Designing a nanobody against a Streptomyces ferredoxin

The target was a ferredoxin from Streptomyces, or possibly one domain of it, with this sequence: MTNGTVAAPTPAAPAALPGLTAAVREVLRLPTRDTVTDSQARGADCVWCGRGALNAETAVDLGEQHDETGTGWFPRACLKCAADRAHKGLFAHTPACEQCVDEAVLCPVGRALYRLVREGRRA

The binder was a nanobody of 115 residues, which began as: QVQLQESGGGLVQAGGSLRLSCAVSGITSIPDLVYWYRQAPGKQRELVAIISSLGYINYADSAKGRFTISRDNTKNTVYLQMDNLKPEDTAVYYCNAVADFESYWGQGTQVTVSS

Backbone model:
Amino acid sequence: MTNGTVAAPTPAAPAALPGLTAAVREVLRLPTRDTVTDSQARGADCVWCGRGALNAETAVDLGEQHDETGTGWFPRACLKCAADRAHKGLFAHTPACEQCVDEAVLCPVGRALYRLVREGRRA
Amino acid sequence: QVQLQESGGGLVQAGGSLRLSCAVSGITSIPDLVYWYRQAPGKQRELVAIISSLGYINYADSAKGRFTISRDNTKNTVYLQMDNLKPEDTAVYYCNAVADFESYWGQGTQVTVSS
């Protein structure tokens, strides 16, 4: 009896969440480097609420950002904040997006935001 | 087949209230997102409110403080409570539900606010 796998594997690398492109991150409205603490900038604390001890399996990697001097920083977010921001992003994006309004499926940006809202269920 | 049935529209005097309902059927789980839109004659359709299955809510500026979106998951129904109605609120109101990456629309319900 070698088939013990009954469901899709739990994603082990939430940093690979599909659809977190530059366009999606723009809609999420990331803070600028000068408005966050060093702990937020290195990804230790949630970039929005400041919650520390982020769960490595559920924290949302927002990707390397660069300040105006070119120095990199590495924001992450808790699932709750990412979901809240994604919900706000959907409110702004969906009515302006013909594909999301006129078609039966969301556009790539809308789908990515929608996934983040669904992931908030795990928070 | 997912179906949305809107109800609760009608004629009301300015200052009055109406409660719109959007009943969702044909799915095994509650919709992840439900939007209320409205469209007045000669105007573009505008988003009024959104609610998620987790209760995240957002309102357009024109609705804040007067309209309340809510959901009853046991009836798979989303409501839009509209208070202190103004003639400017006259429009056809539509619900739009997103479930399993698919988007579904209702047929709309007319709200008419007389002065």

The site was a helical surface in the target's C-terminal portion, including His87, Phe91, Tyr114, Arg118 and Arg121. Residues are numbered sequentially along each chain, not by an antibody scheme. All structures and outcomes here were computed, and none was measured. Each variant carried mutations in the binder and was compared with the baseline, the best design up to that point.

The first variant was Phe101Met in CDR3, where the phenylalanine lay against the target's Arg111, Tyr114, Arg115 and Arg118. Computed binding went down. The model could not place this binder with confidence, so the reason is uncertain, but a flat ring may suit a surface of arginines and tyrosine better than a flexible chain does.

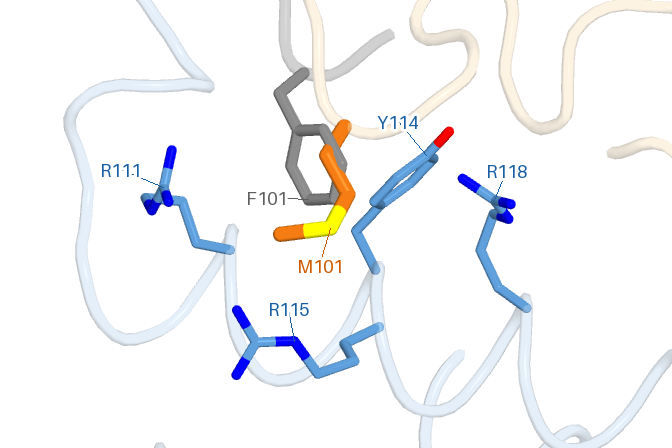
Phe101Met (old side chain gray, new one orange) with the target's Arg111, Tyr114, Arg115 and Arg118 (blue). The close-ups each come from a single predicted structure, whose polar contacts are dashed; the text counts only contacts that most of the models share.

Tyr59Ser changed a CDR2 residue that only grazed the target's Phe91. It was predicted to be neutral. Serine kept the same faint contact, suggesting that the ring contributed little directly.

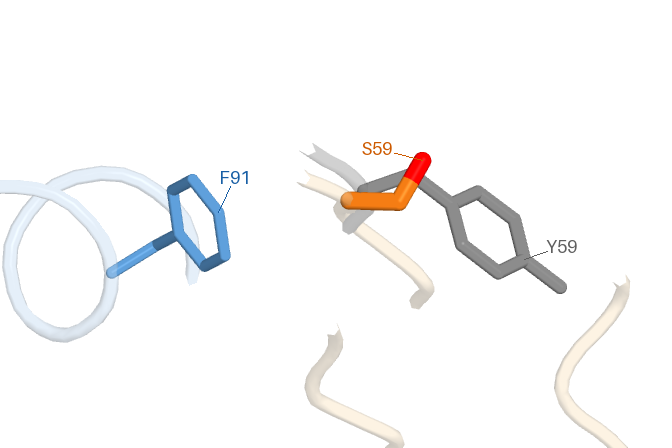
Tyr59Ser with the target's Phe91.

Also in CDR2, Ile51Leu replaced a side chain just within reach of the target's His87. Computed binding stayed about level. Leucine brushed the same histidine, and a swap between isomers at the margin probably disturbed little.

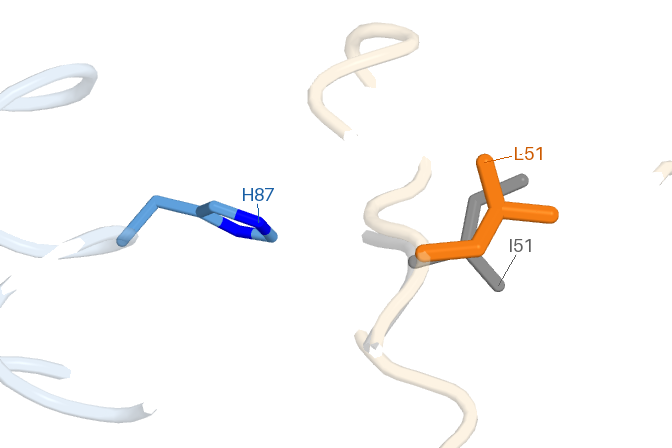
Ile51Leu with the target's His87.

Leu33Val shortened a CDR1 side chain that rested on the target's Leu90 and Tyr114. The variant was predicted to bind more tightly and became the baseline. Valine kept only Tyr114. That tyrosine lost its hydrogen bonds to the binder's Asp32 and the backbone of Asp100, but gained one to the binder's Tyr35, while the binder's Phe101 reached the target's Val105. The smaller residue may have let the loops settle more favorably.

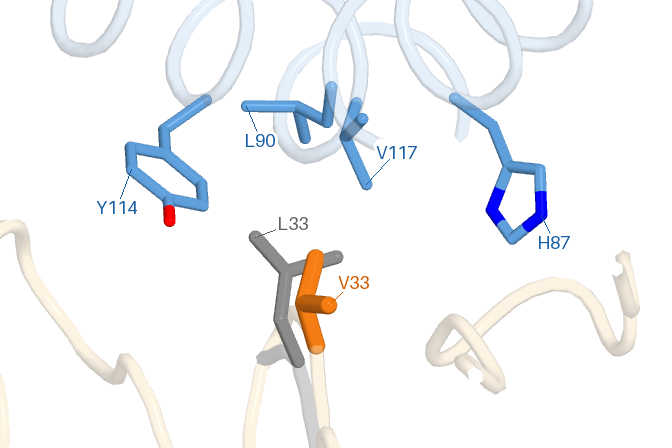
Leu33Val with the target's His87, Leu90, Tyr114 and Val117.

Next came Asp32Ala in CDR1, where the aspartate formed salt bridges with the target's Arg118 and Arg121. This was predicted to be severely damaging. No reliable complex emerged, and the likely cause was the loss of a negative charge serving both arginines.

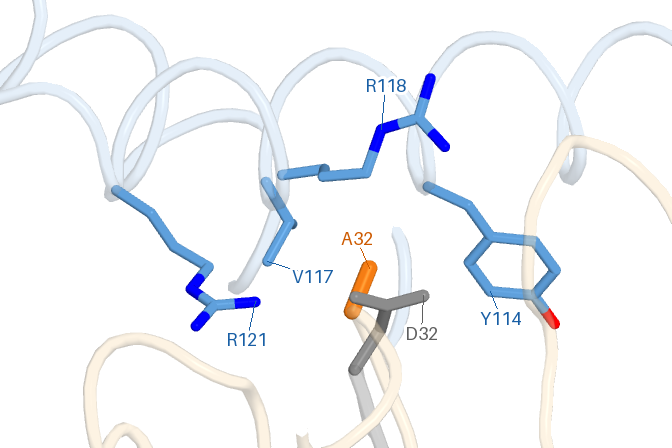
Asp32Ala with the target's Tyr114, Arg118 and Arg121.

Asn58Arg altered a CDR2 residue that hydrogen-bonded to the target's His87 and leaned on its Phe91. The variant was less likely to bind, by the model. Arginine touched both but lost the hydrogen bond, and it came close to the target's Lys88, where like charges probably repelled.

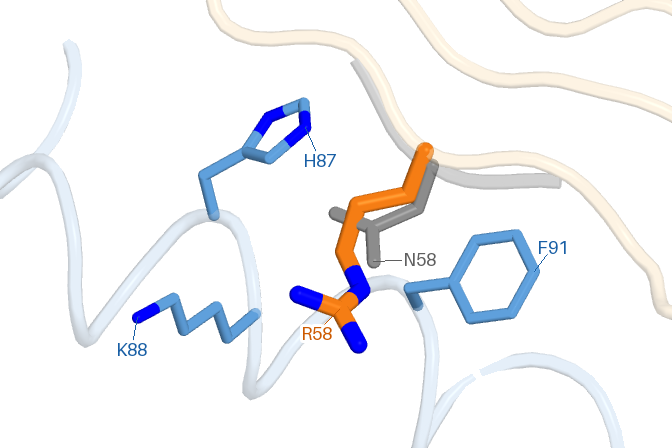
Asn58Arg with the target's His87, Lys88 and Phe91.

Val98Ile enlarged a CDR3 residue that sat against the target's Tyr114. Computed binding went up, and the mutation was kept. Isoleucine also reached the target's Ala104, while the binder's Ser103 and Trp105 gained contact with the target's Asp102. The extra carbon plausibly filled a small nonpolar gap.

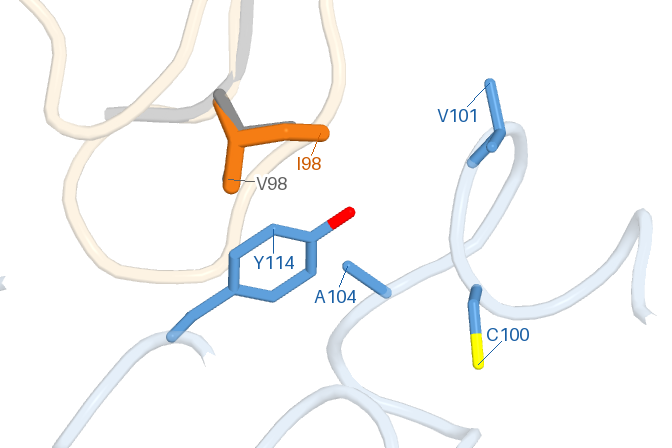
Val98Ile with the target's Val101, Ala104 and Tyr114.

Ile51Glu/Leu54His/Tyr56Leu/Ile57Tyr rewrote much of CDR2. Both isoleucines had only skimmed the target's His87, and Leu54 had met the target's Gly120 and Arg121. Tyr56 had covered the target's Ala83, Asp84 and His87 and hydrogen-bonded to the backbone of its Lys80. The set was predicted to be beneficial and was carried forward whole. His54 kept the leucine's partners, added the target's Ala83 and His87, and hydrogen-bonded to both the side chain and backbone of Asp84. Leu56 stayed on Asp84 and His87, while Glu51 and Tyr57 had little or no target contact. The histidine's polar ring offered an explanation, but this variant alone could not assign credit.

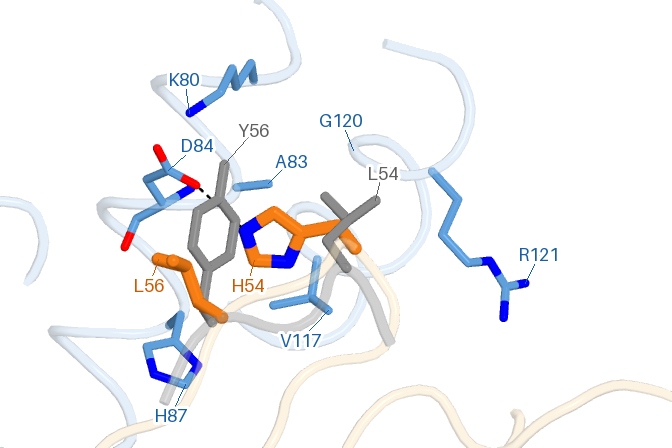
Leu54His and Tyr56Leu with the target's Ala83, Asp84, His87, Gly120 and Arg121.

Tyr59Met returned to the tyrosine that grazed the target's Phe91. This variant was predicted to bind far more weakly. Methionine made no lasting contact, and the binder's Tyr35, Ser52 and Ser53 lost packing against the target's Tyr114, Val117 and Arg121, respectively. Since serine had been tolerated on an earlier baseline, losing the ring does not readily explain the result.

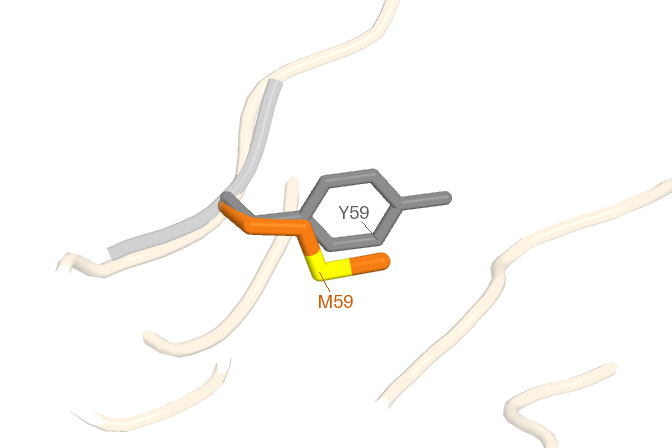
Tyr59Met, with the old binder laid onto the new pose and no target residue near enough to draw.

In CDR1, Pro31Asn replaced a proline that lightly touched the target's Arg121. Computed binding fell sharply. Asparagine had no stable partner, and distant packing loosened, with the binder's Tyr37 and Trp105 losing the target's Val101 and the binder's Phe101 losing the target's Val105. Proline's rigidity may have held the loop in a useful shape.

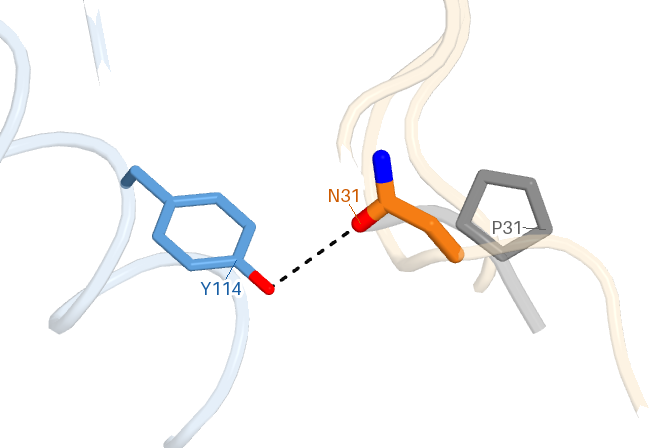
Pro31Asn with the target's Tyr114.

Ser29Asp put a charge on a CDR1 position that had marginal contact with the target's Arg118. The mutation was predicted to be neutral. Aspartate formed a salt bridge with the target's Arg121, but the binder's Tyr35 lost the target's Val101. An exposed ion pair often gains little, because both partners must give up water.

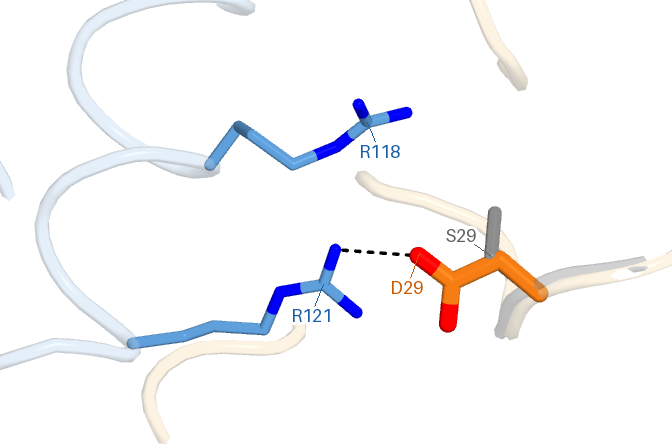
Ser29Asp with the target's Arg118 and Arg121.

Tyr35Arg changed a CDR1 residue that contacted the target's Thr94, Val101 and Tyr114 and hydrogen-bonded to the last of these. It was predicted to be tolerated, without advantage, and was not kept. Arginine preserved the Val101 contact and the hydrogen bond, and the binder's Arg45 gained a salt bridge with the target's Glu98. Packing on the target's Ala104, Val105 and Val117 was lost elsewhere, so gains and losses may have cancelled.

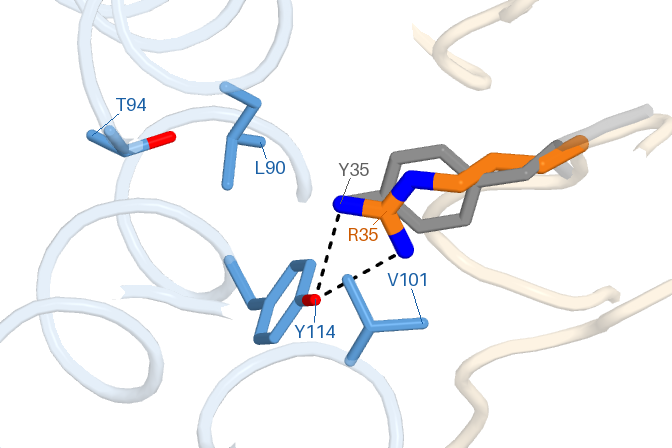
Tyr35Arg with the target's Thr94, Val101 and Tyr114.

Ile30Thr/Ile50Gly/Leu56Gly/Asp100Glu spanned all three loops. On the target, Ile30 had touched Arg121, Ile50 had covered His87, Leu90 and Phe91, Leu56 had met Asp84 and His87, and Asp100 had paired with Arg118. The combination was predicted to be strongly deleterious. The glycines scarcely reached the target, and Glu100 lost the salt bridge, though it and Thr30 made backbone hydrogen bonds to the target's Tyr114 and Arg121, respectively. Lost nonpolar packing was a plausible cause, but no single mutation could be blamed.

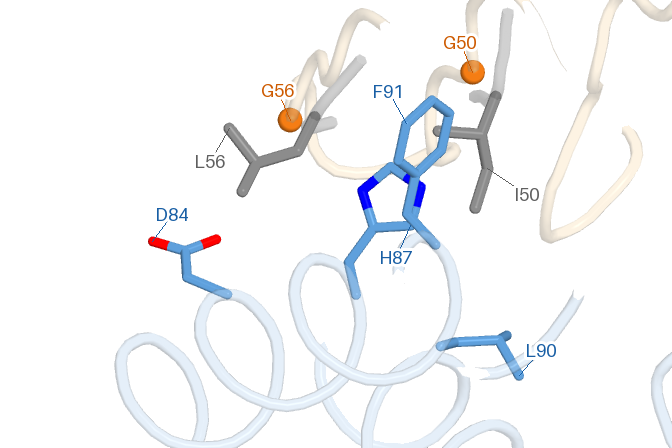
Ile50Gly and Leu56Gly with the target's Asp84, His87, Leu90 and Phe91.

In Tyr35Glu/Ser53His/Ile98Leu/Ser103His, the original Tyr35 and Ile98 had both contacted the target's Tyr114, and Ser53 its Arg121. Ser103 had touched the target's Asp102 and hydrogen-bonded to the backbone of its Val101. By the model, this variant was much less likely to bind. It had no trustworthy pose, leaving the cause open, though a carboxylate at position 35 might sit poorly on a largely nonpolar patch.

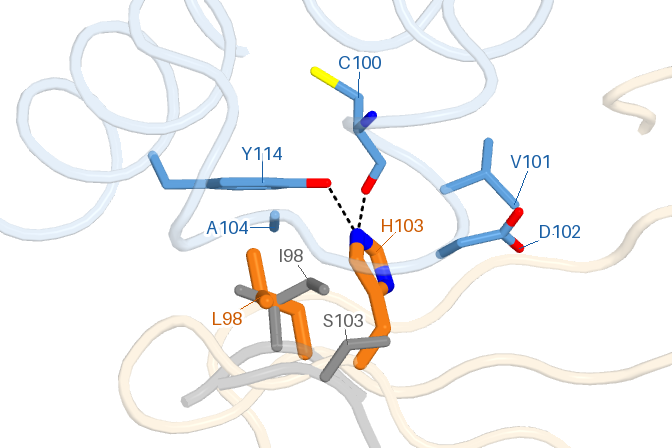
Ser103His and Ile98Leu with the target's Val101, Asp102, Ala104 and Tyr114.

Ile30Gly/Tyr35Leu/Leu56Ser/Ser103Ala shrank side chains that had met the target at Arg121, around Tyr114, at Asp84 and His87, and at Val101 and Asp102, respectively. Computed binding went down. Gly30 lost steady contact, Leu35 kept only the target's Thr94, and Ala103 lost the serine's hydrogen bond. Ser56 gained a hydrogen bond to the target's Asp84, but this and new contacts elsewhere apparently did not offset the combined losses.

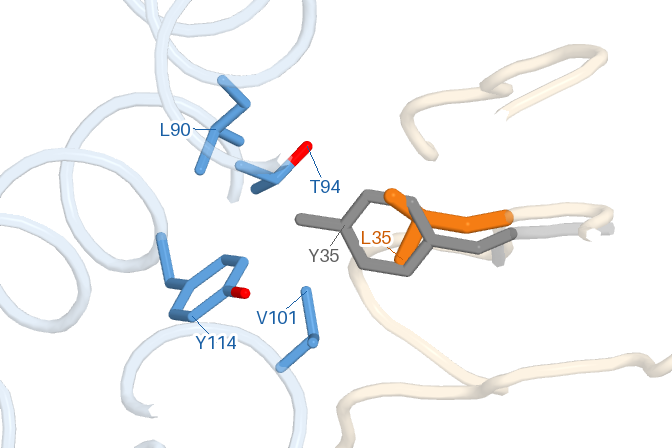
Tyr35Leu with the target's Leu90, Thr94, Val101 and Tyr114.

His54Ala removed the CDR2 ring that hydrogen-bonded to the target's Asp84 and lay among its Ala83, His87, Gly120 and Arg121. The variant was predicted to bind more weakly. Alanine only grazed the target's Ala83 and Val117. This supported a real contribution from the histidine, though it did not show that Leu54His alone had produced the earlier gain.

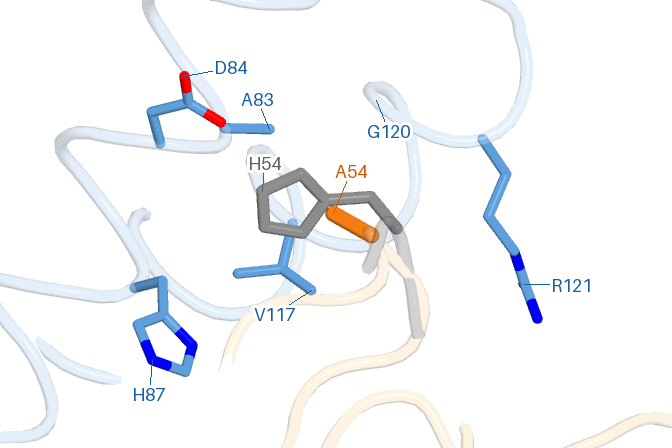
His54Ala with the target's Ala83, Asp84, His87, Gly120 and Arg121.

The best design overall was Leu33Val/Ile51Glu/Leu54His/Tyr56Leu/Ile57Tyr/Val98Ile. It had a confidently modelled interface and was predicted to bind far more tightly than the starting nanobody. Its sequence was: QVQLQESGGGLVQAGGSLRLSCAVSGITSIPDVVYWYRQAPGKQRELVAIESSHGLYNYADSAKGRFTISRDNTKNTVYLQMDNLKPEDTAVYYCNAIADFESYWGQGTQVTVSS

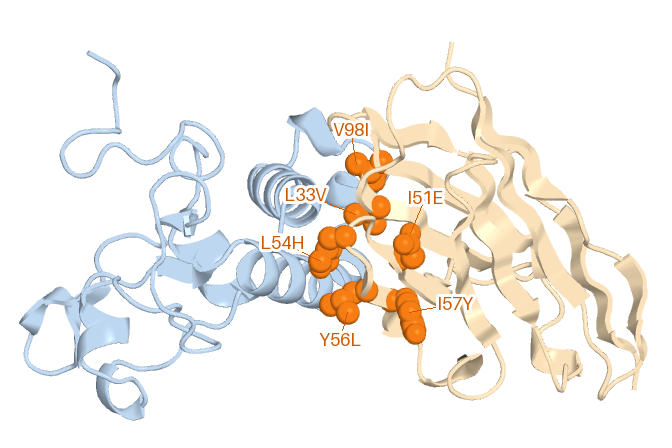
The final complex, with the target pale blue, the binder pale orange and side chains that differ from the start as orange spheres.

For this target, the predictions favored an acid at binder position 32 facing the target's Arg118 and Arg121, and an aromatic ring at 101 against its Arg111, Tyr114 and Arg115. Around the target's Tyr114 they favored closely fitted nonpolar side chains, valine at 33 and isoleucine at 98, plus a hydrogen-bonding tyrosine or arginine at 35. Near the target's Asp84 and His87 they favored histidine at 54 and asparagine at 58. Nonpolar bulk at 50 and 56 also looked useful, though that evidence came only from combined mutations.

The predictions argued against removing the binder's Asp32 or Pro31, trimming His54 to alanine, placing methionine at 59 or 101, and bringing a positive charge near the target's Lys88. An added salt bridge at the rim brought no predicted gain, and residues with little target contact were not always safe to change.